Q: A tyrosine sits in a loop at this site, with several binder side chains gathered around it. The target is the DUF2510 domain-containing protein from Arachnia propionica, possibly just one domain of it, and the binder is a 79-residue minibinder.

Target sequence: MAIAVPDGWVLLDREEVNDPRSLVIASSHHLPPVEGIQIHNSPPDVEDAHGPDNDMEFQRDQMVSSLLKTDYASSVRALEPRMIGGTQAWGYSAMITYRDGSTVPTQNWMLWREDGHWSIDVKGFANTSVIPAELIGALDTISFIRPSGTPAAPYTVTTASPSPGPSPSVTES

Starting binder: SSLYVKFIFDNSLILFYKGNQYLVEYEAEEEIEEDYKILNLTVTLKDKKGKEIKLKIRVRQPKEASSIGIVYKAEEIKN

Backbone model:
């Protein structure tokens, strides 16, 4: 998997990330980062999967249903499916209120590939209502590297400045 | 098998379990081990068919780290 790191954002080092199957892009090297992009891969284990293993629409709807029952998530909605790295992804958005009362706009995408489940979490700055457009634009730069016969190199990173959308619209929250 | 957790609130996490994601509430017992905090979690989830699955899992975190919003590798503890 490869992604362009937006200008003004940083890729966290392996030592900063506790999970070897996660990539984290953040606004700075502060720990823990809230704002940014986290990409996580869960390898396939179809013998132990519960429900349809690759039914990402069902899993997305289950997450939305669960979040609607919480008191810390608001403006929860399913997003229109989109292509990420040539694979259809299923997503949802929510405003998450943390313990300190701060709210964070979030967008979460999930997709299934032969190398398993991919989760892509995008978060804006605390106490804002809009995810920075360059983070959303970075999703368009995602490509998947074939893992066949080789342990996946965790990630290929390129330095690029994805163009922000002309006007991000978040009036639907 | 692959098992990961992402803490999102006081007693709630996203469990990445066998190719699926689950929003679950958890009970935790903490231990301190050198520079690490050990969380021994008990979680209950339901699959698509409504079957209840109860897991005991162990998560190792840096002692000084805030855990919110980060995915941690976890280890299933079998009795």

How do the two meet?

A: That tyrosine is target Tyr72, and binder Ile8, Phe9 and Ser12 lie against it. The binder's strands also cover a target helix around Gln59 and Met63, and a sheet bearing His40, His117 and Ser119. All structures and binding changes here come from a computational assessment of predicted interfaces, not from measurement.

Q: Binder Lys18, in a loop, rests against target Asp48 and forms a salt bridge with it. What does K18I do?

A: It is predicted to be strongly deleterious, so the starting binder remains the parent sequence. The design cannot be placed reliably on the target. A branched hydrocarbon probably suits this acidic loop much less than a flexible, positive lysine does.

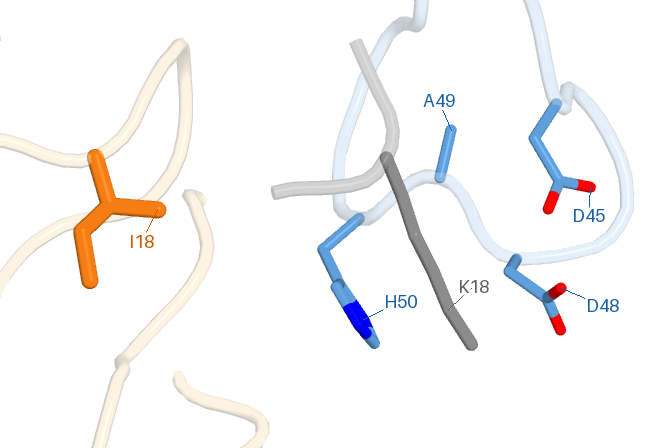
K18I overlaid on the earlier pose, with the old side chain gray, the new one orange, and target Asp45, Asp48, Ala49 and His50 blue. The close-ups each come from a single predicted structure, whose polar contacts are dashed; the description keeps to bonds found in a majority of the models.

Q: What about V71S, in the binder's sixth strand, where valine touches target Gln38 and His40?

A: The mutation is predicted to be neutral and is not kept. Ser71 has no lasting contact and the binder shifts, losing the Lys18 salt bridge while its Tyr4 gains a hydrogen bond to target Gln38. Such exchanges may cancel out.

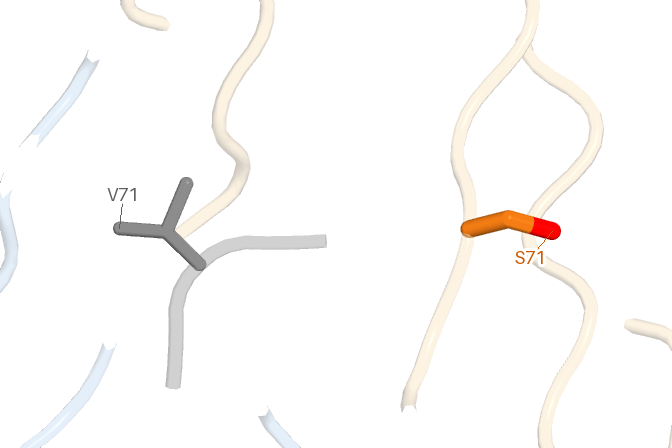
V71S, with the old binder overlaid on the new pose and no target residue near enough to draw.

Q: In the third strand, binder Tyr22 grazes target Gln62 and Met63, while Leu23 sits against Met63, Ser66 and Leu67. How does Y22Q/L23K fare?

A: It brings a large predicted loss, with no dependable pose, and is dropped. Putting a charge against a mostly nonpolar stretch of helix is a plausible cause, though the effects of the two mutations cannot be separated.

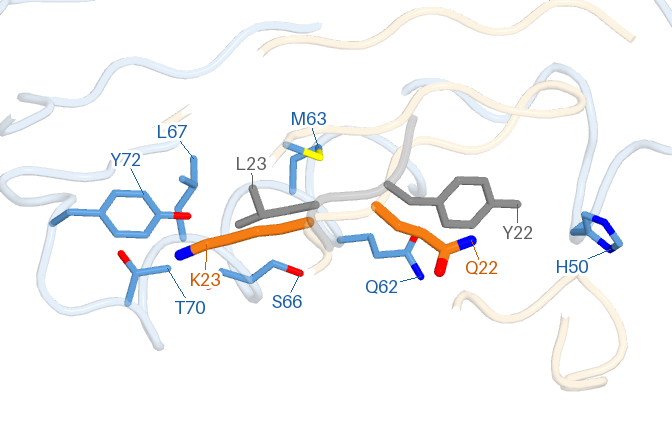
Y22Q/L23K overlaid on the earlier pose, near target Gln62, Met63, Ser66 and Leu67.

Q: Binder Phe16, in the second strand, lies on target His40 and Ser119. What happens with F16S?

A: It is predicted to be harmless, and the parent sequence stays. Ser16 only brushes target Ser42, and binder Val71 leaves target Gln38. The ring apparently contributes less than its contacts suggest.

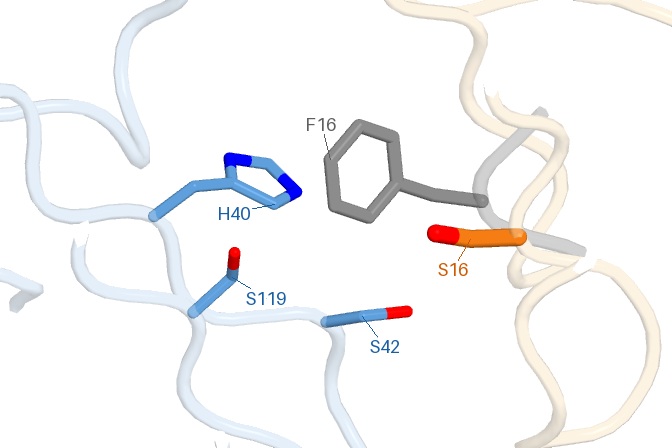
F16S beside target His40, Ser42 and Ser119.

Q: And F9S, in the first strand, where the ring meets target Tyr72 and Tyr98?

A: Predicted binding is essentially unchanged, so it is not adopted. Ser9 still reaches Tyr72 but not Tyr98, and binder Asn20 picks up target Asp53, which might compensate.

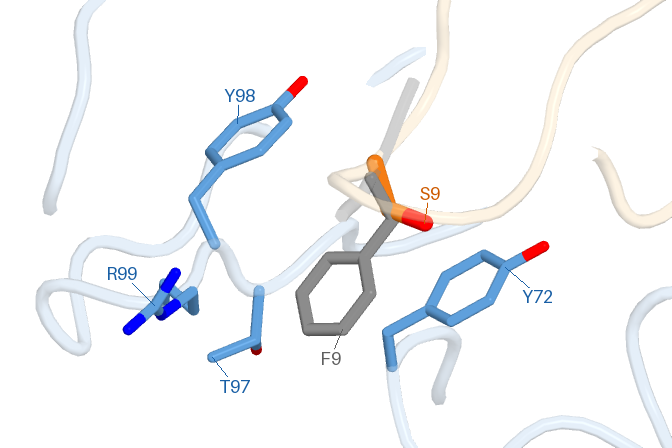
F9S among target Tyr72, Thr97, Tyr98 and Arg99.

Q: Binder Ser67 is a loop residue without a consistent partner on the target. What comes of S67P?

A: The design is predicted to bind more tightly and becomes the parent sequence. Pro67 has no consistent partner either, so contacts do not explain the gain. Proline restricts the backbone and may steady the loop.

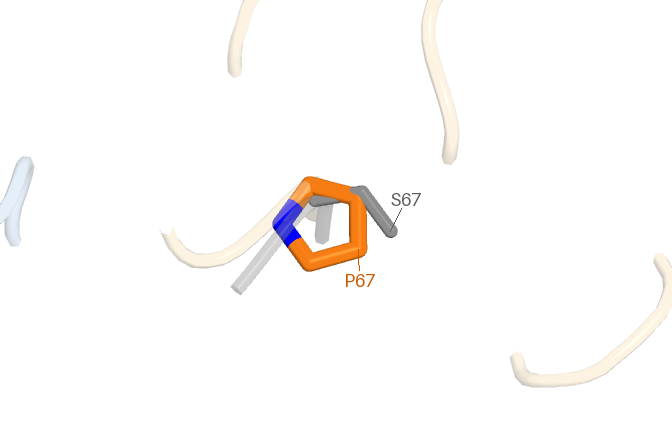
S67P, with no target residue within drawing distance.

Q: With Pro67 in place, binder Phe9 still meets target Tyr72 and Tyr98. What does F9S do on this background?

A: Here it is predicted to be harmful, and Phe9 stays. Serine again keeps only Tyr72. Lost nonpolar contact may be the cost, but the same mutation is neutral in the starting binder, so that cost seems to depend on context.

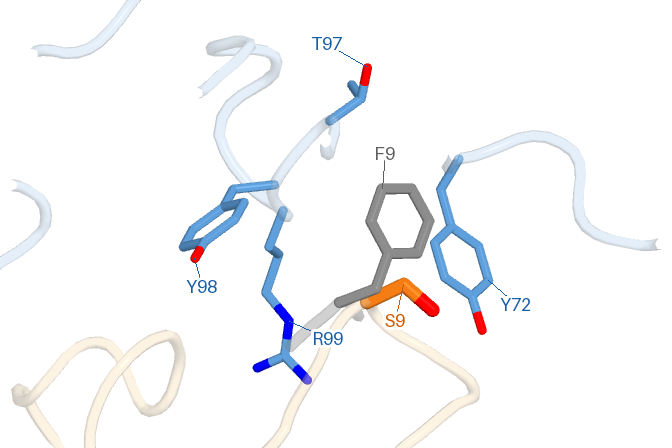
F9S in the Pro67 binder, with target Tyr72, Tyr98 and Arg99.

Q: Near the binder's N-terminus, Ser2 touches target Pro43 and hydrogen-bonds to its backbone. What about S2I?

A: There is neither a predicted gain nor a loss, and serine is retained. Ile2 makes no stable contact, which suggests that this attachment matters little.

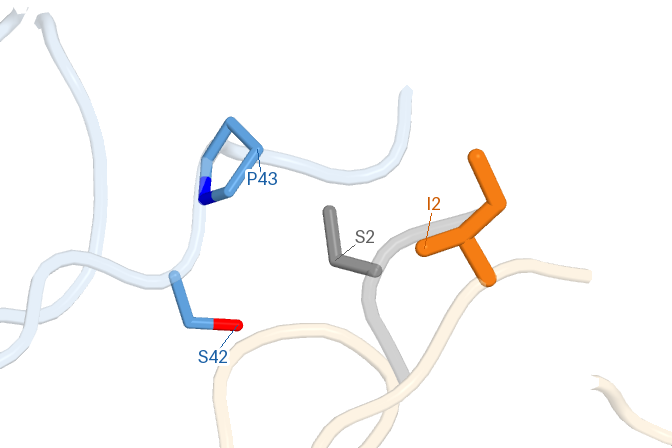
S2I near target Ser42 and Pro43.

Q: Binder Ser12, in the second strand, sits against target Tyr72 and forms a hydrogen bond with it. How does S12K turn out?

A: It is predicted to bind far more weakly and is discarded. No trustworthy pose emerges. A long, charged lysine probably cannot fit where the small hydroxyl meets the tyrosine.

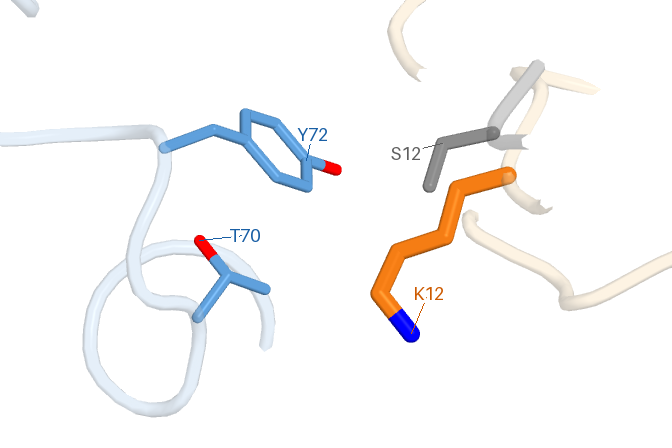
S12K beside target Thr70 and Tyr72.

Q: In the third strand, binder Gln21 touches target His117 and hydrogen-bonds to Ser119, while its backbone bonds to Gln59. What does Q21F do?

A: The result is a predicted loss, so glutamine stays. Phe21 keeps the backbone bond and lies against target Met110 and His117, but the Ser119 bond is gone, and binder Phe16 moves off target His40 and Ser119. A nonpolar ring seems a poor trade for the amide's hydrogen bonding.

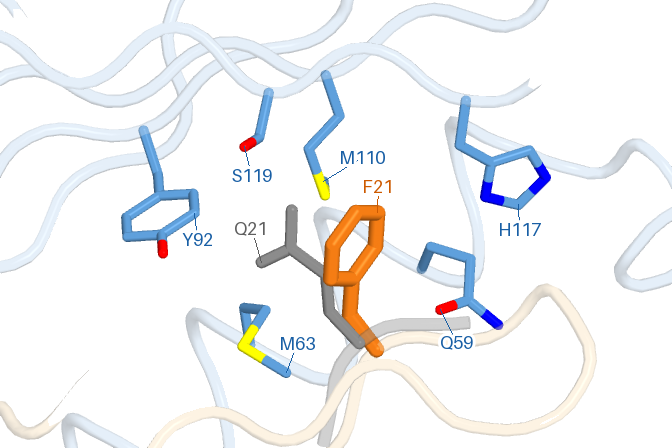
Q21F among target Gln59, Met110, His117 and Ser119.

Q: Back at binder Ser12, with its hydrogen bond to target Tyr72, what about S12T?

A: That is predicted to be deleterious, though less so than lysine, and is not kept. Thr12 touches Tyr72 without the hydrogen bond. Its extra methyl group may turn the hydroxyl away, and both replacements point to a tight fit for serine.

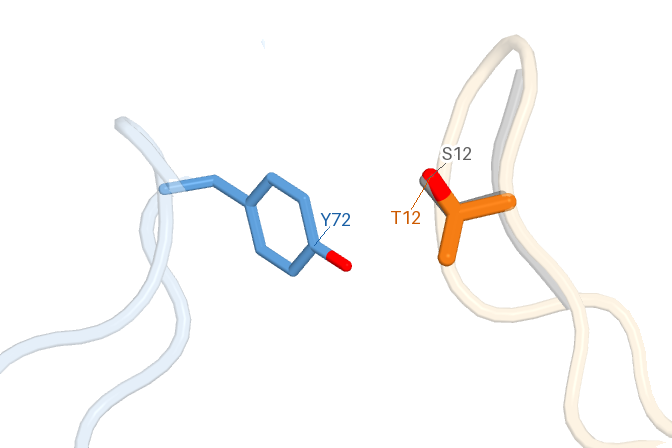
S12T against target Tyr72.

Q: Binder Lys48, in a loop, currently forms a salt bridge with target Asp53 and leans on Phe58. What follows from K48M?

A: It is predicted to be neutral, leaving the parent sequence as it is. Met48 keeps Phe58 but cannot form the salt bridge, and the one from binder Lys18 also disappears. A new backbone hydrogen bond from binder Gly69 to target Gln38 may help offset this.

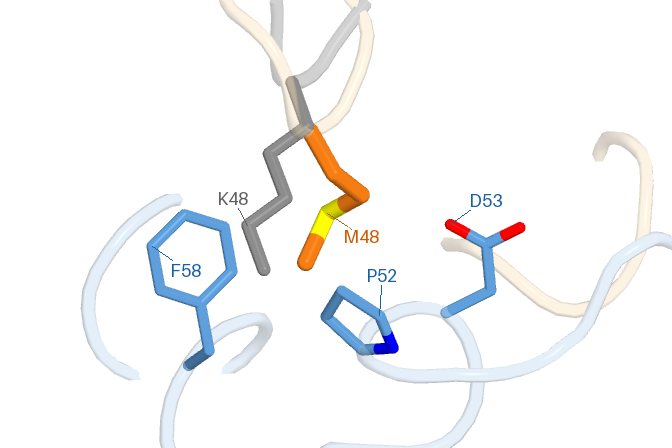
K48M with target Pro52, Asp53 and Phe58.

Q: What about F9L/I70E? Binder Phe9 contacts target Tyr72 and Tyr98, while Ile70, in the sixth strand, only skims target Gln38.

A: The pair is predicted to be beneficial, and both mutations join Pro67 in the parent sequence. Leu9 retains both tyrosines, and Glu70 finds no regular partner. The binder shifts, so that its Tyr4 hydrogen-bonds to target His117 and its Lys6 to target Ser119, while Phe16 leaves target His40. The new seating may account for the gain, but neither mutation can be credited alone.

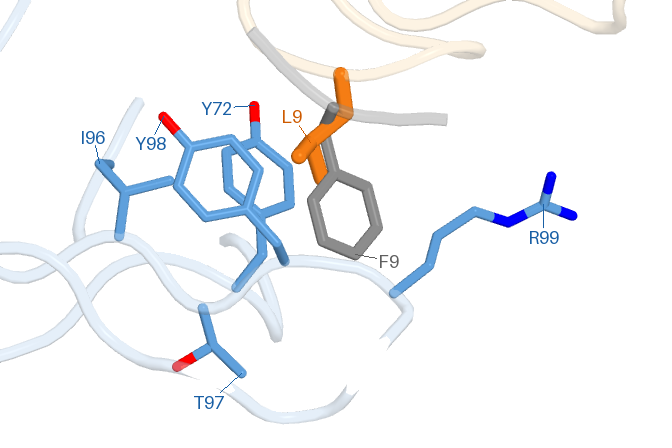
F9L, from F9L/I70E, among target Tyr72, Ile96, Tyr98 and Arg99.

Q: Besides that bond to Ser119, first-strand Lys6 has a salt bridge with target Asp121. Binder Lys63, in a loop, just reaches target Asn18. How does K6Y/K63T do?

A: It is predicted to be very harmful and is set aside. Tyr6 touches target Gln38 and hydrogen-bonds to Lys123, Thr63 has no persistent contact, and binder Tyr4 loses its bond to target His117. Removing the charge paired with Asp121 is a likely cause, although K63T could contribute.

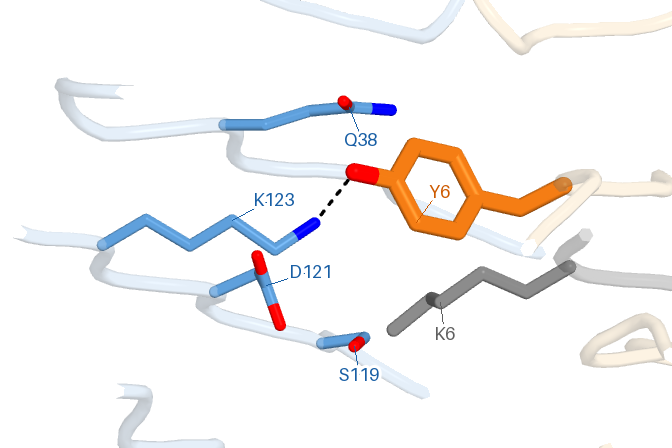
K6Y, from K6Y/K63T, with target Gln38, Ser119, Asp121 and Lys123.

Q: In the present parent sequence, binder Lys48 touches only target Phe58. What does K48M do here?

A: This time there is a large predicted loss, with no reliable placement of the binder, so lysine stays. The contacts do not explain the contrast with the earlier neutral result, since there is now no salt bridge to lose. Tolerance at this position appears to depend on the rest of the binder.

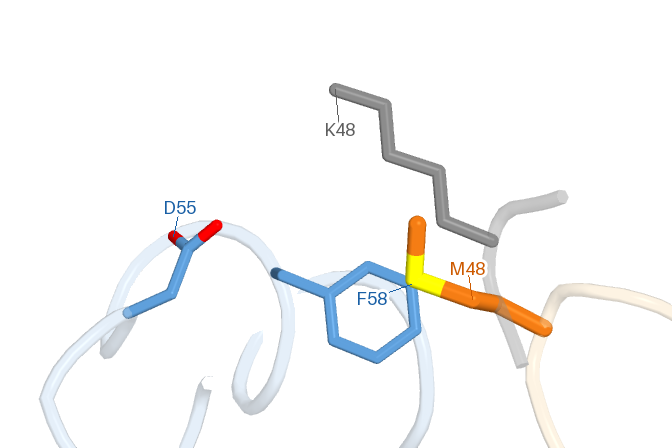
K48M near target Asp55 and Phe58.

Q: Binder Ser66, in the loop beside Pro67, lightly contacts target Val17, Asp19 and Ser22. What about S66K?

A: It is predicted to be helpful and is carried forward. Lys66 holds no steady contact, but the pose moves again. Binder Tyr4 settles against target Asp19 and Arg21 and gives up its His117 bond, while Lys6 switches its hydrogen bond from target Ser119 to Gln38. The gain may come from this rearrangement or from longer-range attraction to an acidic target.

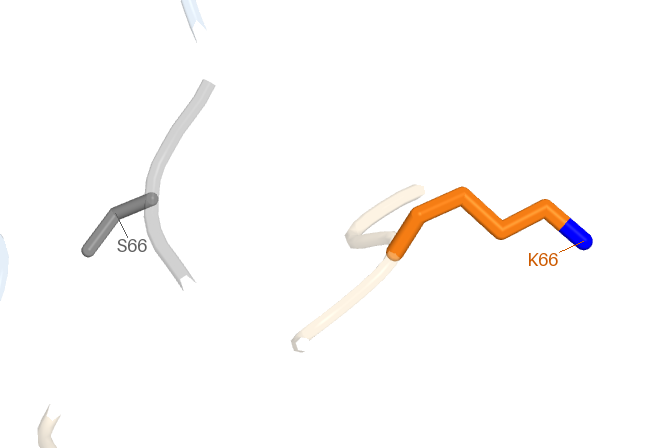
S66K, with the old binder superposed on the new pose and no target residue close enough to show.

Q: Binder Lys46, in the fourth strand, makes a backbone hydrogen bond to target Gln62. What does K46R change?

A: Predicted binding stays about level, and lysine is kept. Arg46 makes the same bond, presumably because a backbone interaction depends little on which long, positive side chain is attached.

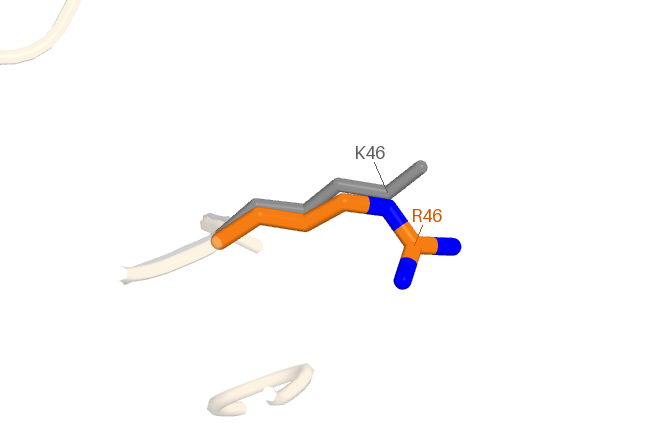
K46R, with no target residue in drawing range.

Q: Which design comes out best overall?

A: The one carrying F9L/S66K/S67P/I70E, which is predicted to bind far more tightly than the starting binder and has a confidently modelled interface. In it, binder Leu9 lies against target Tyr72 and Arg99, and Glu70 now hydrogen-bonds to target Asn18.

Final binder: SSLYVKFILDNSLILFYKGNQYLVEYEAEEEIEEDYKILNLTVTLKDKKGKEIKLKIRVRQPKEAKPIGEVYKAEEIKN

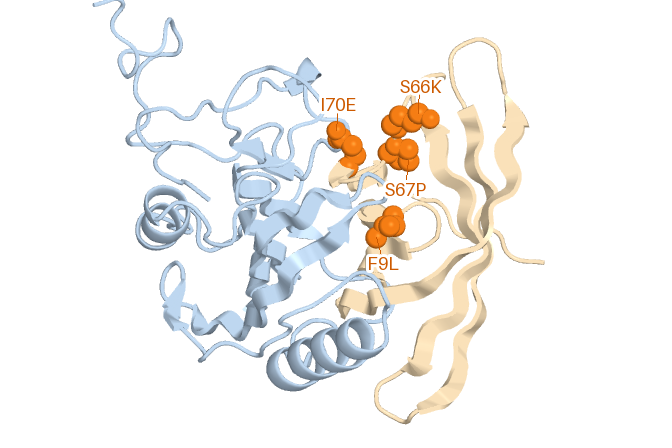
The whole final complex, with the target pale blue, the binder pale orange and the side chains that differ from the start as orange spheres.

Q: What does this target want from a binder?

A: Around target Tyr72, the predictions favor a small hydrogen-bonding serine at binder position 12 and a nonpolar side chain such as leucine at 9. Against the target's sheet, they favor glutamine at 21, bonding to Ser119. Lysine is preferred to isoleucine at 18, near target Asp48, although other designs lose that salt bridge at no overall predicted cost. Paired mutations suggest, less firmly, keeping a positive Lys6 opposite target Asp121 and a hydrophobic Leu23 on the helix at Met63 and Leu67.

The predictions also favor Lys66 and Pro67 in the binder's loop, though neither grips the target directly, and Glu70 in company with Leu9. Binder positions 2, 16, 46 and 71 each tolerate the one replacement tried. The things to avoid are extra bulk at 12, an aromatic ring in place of the amide at 21, and probably a charge at 23. Serine at 9 and methionine at 48 are risky too, since each is predicted to be harmless in one parent sequence and harmful in another.